The target is OmpR, a DNA-binding transcriptional regulator from Pseudomonadota, represented here by its N-terminal region.

Target sequence: MQENYKILVVDDDMRLRALLERYLTEQGFQVRSVANAEQMDRLLTRESFHLMVLDLMLPGEDGLSICRRLRSQSNPMPIIMVTAKGEEVDRIVGLEIGADDYIPKPFNPRELLARIRAVLRRQANELPGAPSQEEAVIAFW

The site is a hydrophobic patch, formed by a helix and a neighbouring proline-containing segment and rimmed with charged side chains. A helical minibinder of 81 residues lies across it.

Starting binder sequence: SADETIAEIYQFYNEVMDAIENGKSVEKVQTLFMMYAILLAAFIAKYRGDPELADYIEEFEAMLEELQEEVAEYEEEMAAQ

A model of the two together, with the target as the first chain:
Amino acid sequence: MQENYKILVVDDDMRLRALLERYLTEQGFQVRSVANAEQMDRLLTRESFHLMVLDLMLPGEDGLSICRRLRSQSNPMPIIMVTAKGEEVDRIVGLEIGADDYIPKPFNPRELLARIRAVLRRQANELPGAPSQEEAVIAFW
Amino acid sequence: SADETIAEIYQFYNEVMDAIENGKSVEKVQTLFMMYAILLAAFIAKYRGDPELADYIEEFEAMLEELQEEVAEYEEEMAAQ
């Protein structure tokens, strides 16, 4: 039946968060969203999540700092980083500090969904998978 | 409801074009474009099999392609400043 994976979205744009919640919920996920690191920290003391979609460009503590901090606390929750267009260096650094995948802005929502599913499938199997190979289709915008 | 989502899709299309016309930041324009794309993806996922909505889907996909071109042009113009 439907999987009950729980997704946390961290992005400071309220309208974007609402649309992502709506879209991902319709795809069968439980979705929560917060605007910043402070809200994220409070929520994480009360709930756990199977995956986080984390915007790099946050006011206050940015996404790289958040990712580094969670990993330093031994939090293994998979993280997909959302990066600015042309920010290859931030992608490389994010992956080196422990992010599981990235997606550049503006992103195709179907690509985001595919990356979420690939990361969750890899975690469930506890094996390095090849799901990133299936994510090469960007031009269909 | 489908009617409400249709109205939202037209509204986001207009917001992208208005943001470009008013010289908003590239980041703002890109964010609005993502909102259009997300809403359209949700609409298609829910209504693809409905023959009464097929013309809307075709129209909204054409509008997505138009927006993609407009946003790309805007990105180039702003980078040249």

The binder's second helix covers the target's Leu16, Leu19, Leu20, Tyr23, Pro106, Phe107 and Pro109, while its first and third helices form salt bridges at the rim. All structures and outcomes described here are in silico predictions, with no measurement behind them. Each variant carries one binder mutation and is compared with the working design, the best so far, which is initially the starting sequence.

The first variant changes isoleucine 38 to tryptophan, in the second helix, where the isoleucine nestles among the target's Leu19, Leu20, Tyr23, Phe107 and Pro109. The mutation is predicted to be severely damaging. The binder can no longer be placed with confidence, probably because the indole ring is too large for this space.

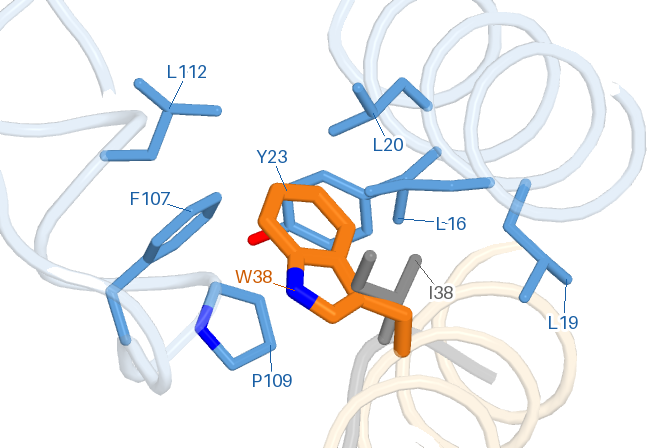
Isoleucine 38 (gray) to tryptophan (orange), with target residues in blue, including Leu19, Leu20, Tyr23, Phe107 and Pro109. In every panel, a dashed line is a polar contact in that particular model; the discussion ignores those that don't recur across predictions.

Glutamate 27 to serine alters a second-helix residue with no lasting target contact. It is predicted to be neutral. Serine finds no partner either, and shifts elsewhere seem to matter little: binder Thr31 gains target Leu16, while binder Ile38 loses target Phe107.

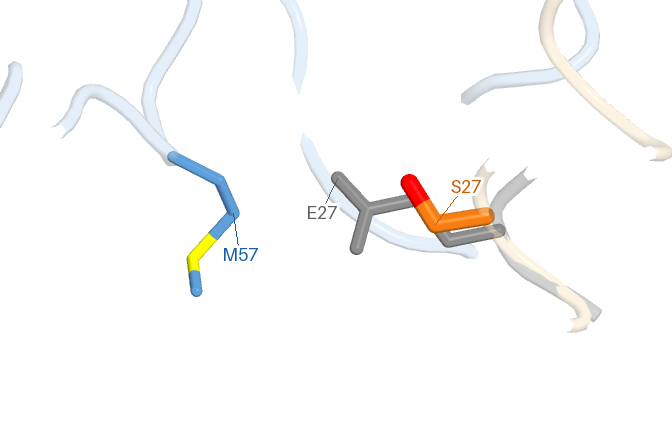
Glutamate 27 to serine, with target Met57.

Alanine 37 to proline replaces a small second-helix residue resting on the target's Pro109 and Trp141. This variant underperforms badly in silico. Proline keeps only Pro109, and although binder Lys46 now meets target Glu26, binder Gln30 and Ile38 lose target Pro106 and Tyr23, respectively. Lacking a backbone amide hydrogen, proline probably distorts the main binding helix.

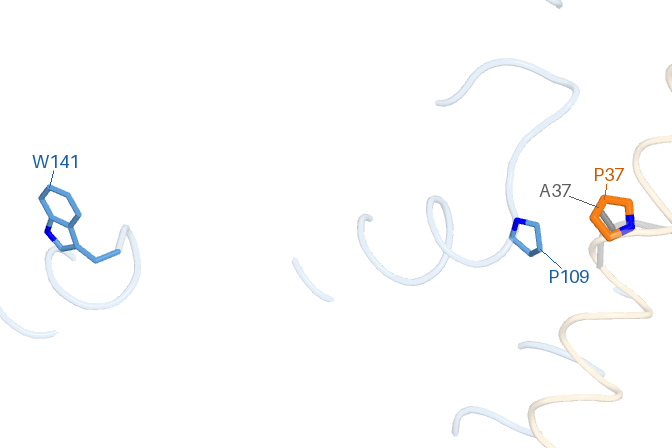
Alanine 37 to proline, with target Pro109 and Trp141.

In the third helix, glutamate 75 to glycine changes the salt-bridge partner of the target's Lys85. Little change in binding is expected. The bridge disappears, which suggests that this peripheral ion pair contributes little.

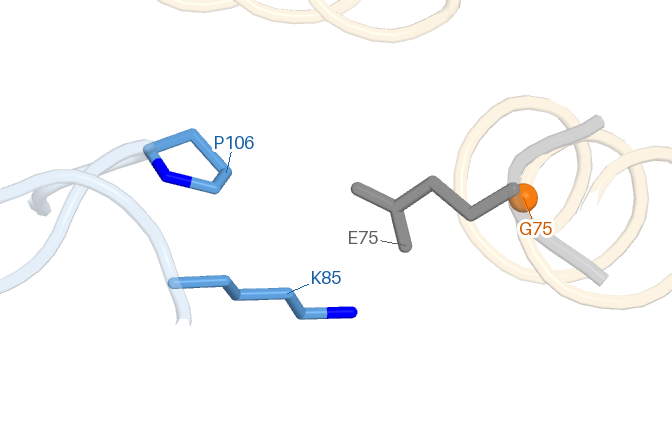
Glutamate 75 to glycine, with target Lys85 and Pro106.

In the first helix, glutamate 15 to serine changes the salt-bridge partner of the target's Arg15. The mutation is expected to hurt. Serine makes no stable target contact, and binder Phe12 also loses target Leu19. This ion pair may both attract the target and steady the adjacent hydrophobic packing.

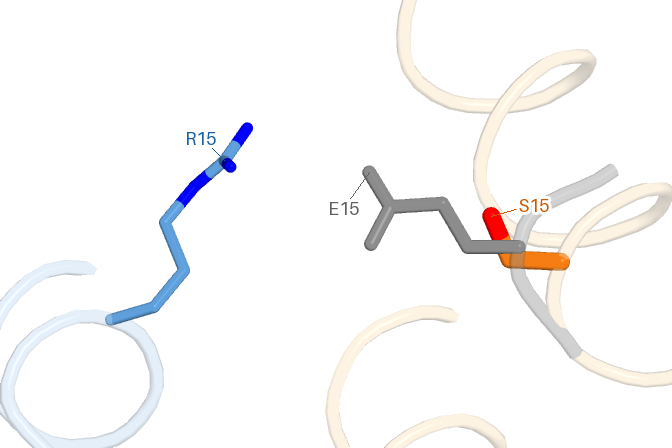
Glutamate 15 to serine, with target Arg15.

Glutamate 8 to aspartate shortens a first-helix side chain that pairs with the target's Arg22. The change is predicted to be tolerated. Aspartate apparently falls short of the arginine, which also loses its hydrogen bond to binder Thr5, while binder Thr31 picks up target Asp13. These polar links to Arg22 seem dispensable.

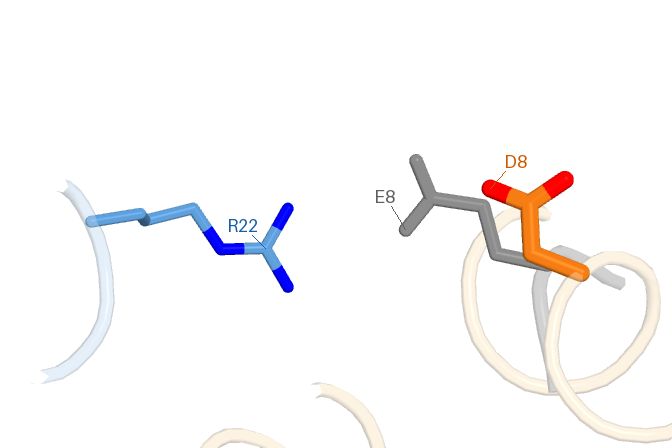
Glutamate 8 to aspartate, with target Arg22.

Alanine 41 to valine enlarges a second-helix residue lying against the target's Tyr23 and Pro109. The predicted effect is neutral. Valine keeps both contacts and adds target Arg110 and Trp141, and binder Thr31 reaches target Asp13 and Leu16. Binder Thr5 and Ile38, however, release target Arg22 and Phe107, so gains and losses may cancel.

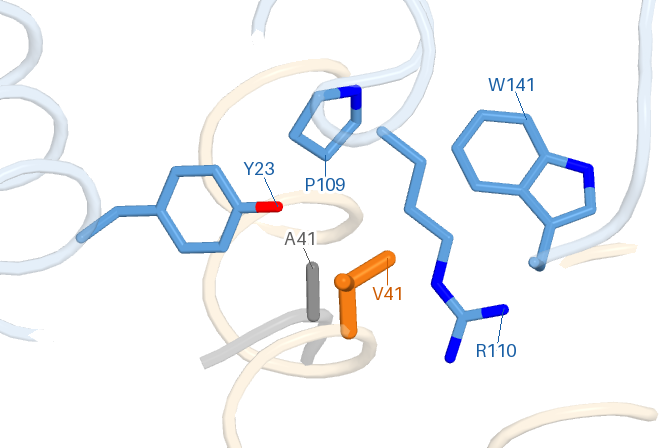
Alanine 41 to valine, with target Tyr23, Pro109, Arg110 and Trp141.

Glutamate 75 to lysine reverses the charge paired with the target's Lys85. In silico, the variant roughly matches the working design. The new lysine has no settled target contact and can presumably avoid repulsion by turning toward solvent.

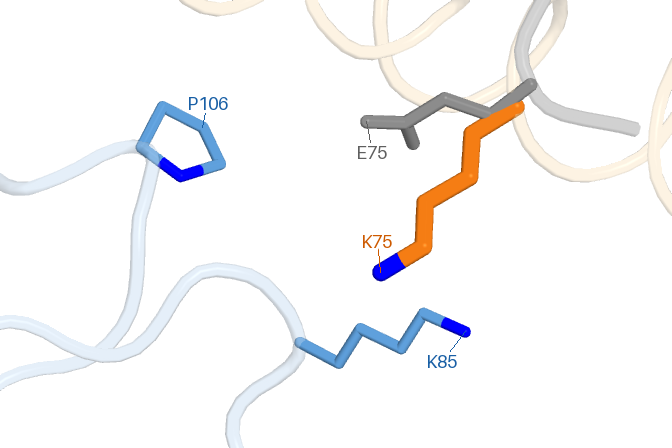
Glutamate 75 to lysine, with target Lys85 and Pro106.

Glutamate 75 to proline exchanges the same partner of target Lys85 for a rigid ring. This too is predicted to be tolerated. Proline does not engage the target, and any distortion so near the binder's C-terminus probably spares the interface.

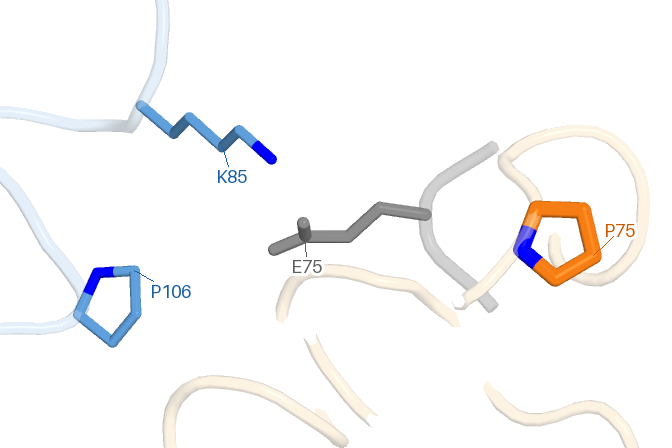
Glutamate 75 to proline, with target Lys85 and Pro106.

Glutamate 8 to serine removes the charge that pairs with the target's Arg22. Binding is expected to stay about the same. The salt bridge goes, as do the contacts of binder Thr5 and Ile38 with target Arg22 and Phe107, again suggesting that the bridge is optional.

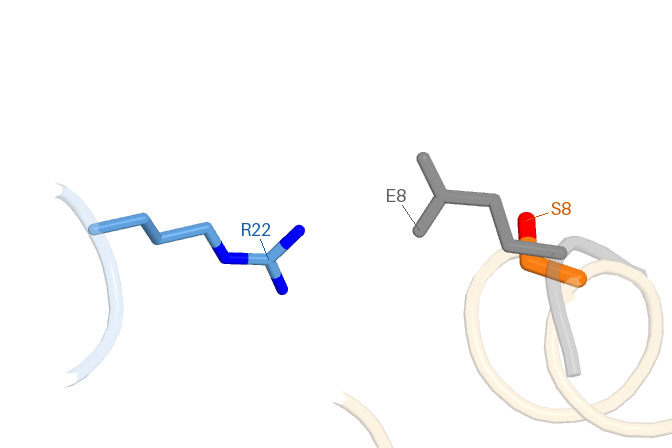
Glutamate 8 to serine, with target Arg22.

Alanine 41 to isoleucine returns to the methyl group that touches the target's Tyr23 and Pro109. The mutation is predicted to be strongly deleterious. Isoleucine contacts target Pro109 and Arg110 but loses Tyr23. Binder Thr5 and Ile38 give up the same contacts as with valine, so the likelier cause is that one more carbon exceeds the room available.

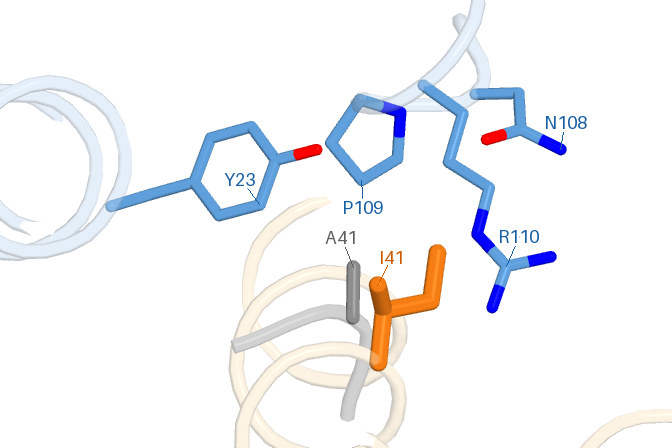
Alanine 41 to isoleucine, with target Tyr23, Asn108, Pro109 and Arg110.

Glutamate 65 to proline affects a third-helix residue with no persistent target partner. The variant underperforms in silico. Proline has no partner either, so contacts do not explain the result. A break within this helix may disturb the fold that supports the binding face.

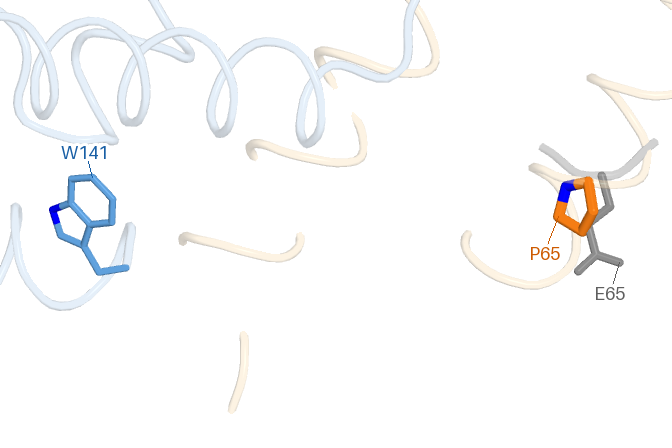
Glutamate 65 to proline, with target Trp141.

Lysine 46 to arginine affects a residue late in the second helix, likewise without a persistent target partner. The mutation is predicted to be beneficial and joins the working design. Arginine lies against the target's Glu26 and forms a salt bridge with it, while binder Ala42 gains target Arg22. The longer reach and broad guanidinium group probably engage the carboxylate more readily than lysine does.

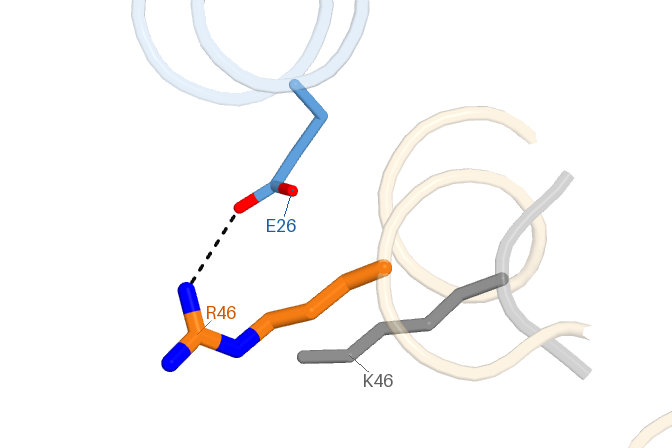
Lysine 46 to arginine, with target Glu26.

With Arg46 in place, methionine 35 to tyrosine changes a second-helix residue that lies on the target's Arg15, Leu16 and Leu19. This variant outperforms the working design in silico and replaces it. Tyrosine retains those contacts and both touches and hydrogen-bonds to target Asp13, although binder Met34 loses target Lys105. It seems suited to the edge of the patch, where its ring covers nonpolar surface and its hydroxyl meets the polar rim.

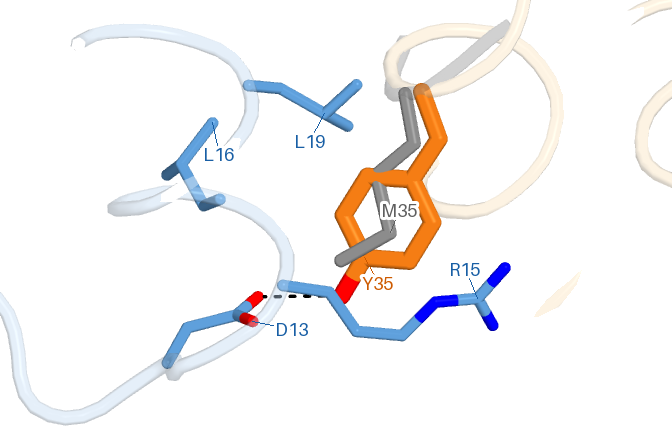
Methionine 35 to tyrosine, with target Asp13, Arg15, Leu16 and Leu19.

In the design carrying Tyr35 and Arg46, glutamate 8 to histidine again alters the partner of the target's Arg22. It is predicted to be neutral. Histidine makes no lasting target contact, while binder Thr5 and Leu39 settle against the arginine. As with aspartate and serine, the bridge appears unnecessary.

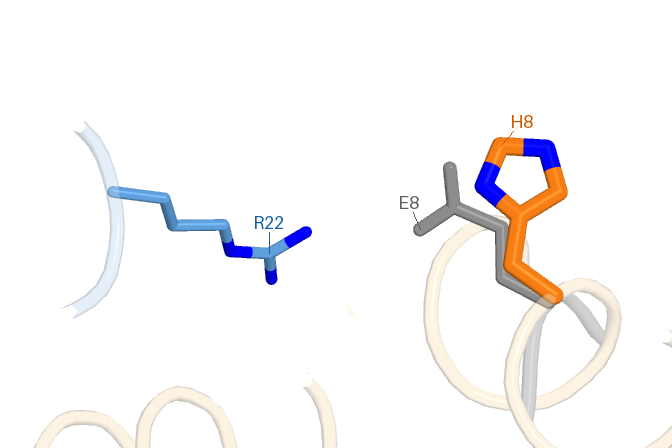
Glutamate 8 to histidine, with target Arg22.

Phenylalanine 33 to histidine changes a second-helix residue that touches the target's Pro106 and Trp141 in the starting complex but has no stable contact in the working design. The mutation is expected neither to help nor to hurt. Histidine also stays clear of the target, which may be why a more polar ring is accepted.

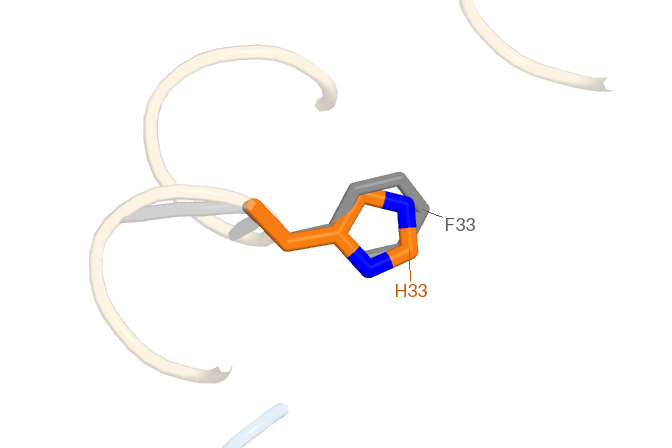
Phenylalanine 33 to histidine, with no target residue near enough to draw.

Arginine 46 to histidine replaces the side chain bridged to the target's Glu26. The change is predicted to be tolerated without gain, so arginine stays. Histidine still rests against Glu26 and hydrogen-bonds to it, suggesting that a well-placed polar contact can serve in place of the salt bridge.

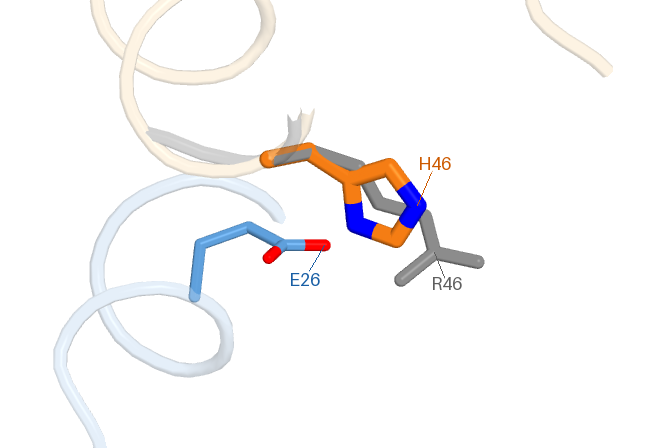
Arginine 46 to histidine, with target Glu26.

The best design overall combines lysine 46 to arginine with methionine 35 to tyrosine. It far outperforms the starting design in silico, and its interface is modelled with confidence.

Final binder sequence: SADETIAEIYQFYNEVMDAIENGKSVEKVQTLFMYYAILLAAFIARYRGDPELADYIEEFEAMLEELQEEVAEYEEEMAAQ

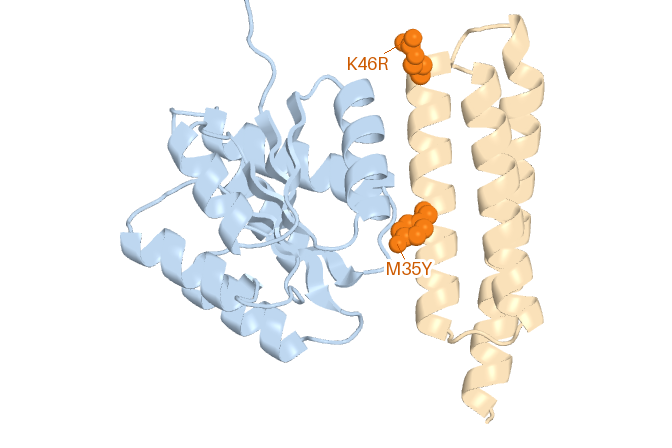
The final complex, with the target in pale blue, the binder in pale orange and the changed side chains, Tyr35 and Arg46, as orange spheres.

Against OmpR, the predictions favor an unbroken helix that lays Met34, Ile38 and Leu39 on the hydrophobic patch, with small residues at binder positions 37, 41 and 42, close to the target's Tyr23 and Pro109. At the rim, they favor tyrosine at position 35 for target Asp13, glutamate at 15 for target Arg15, and arginine or histidine at 46 for target Glu26. Binder positions 8, 27, 33 and 75 accept every substitution tried, even where a salt bridge is lost. The predictions argue against tryptophan's bulk at 38, going beyond valine to isoleucine at 41, giving up the ion pair at 15, and placing proline well inside a helix, as at 37 or 65.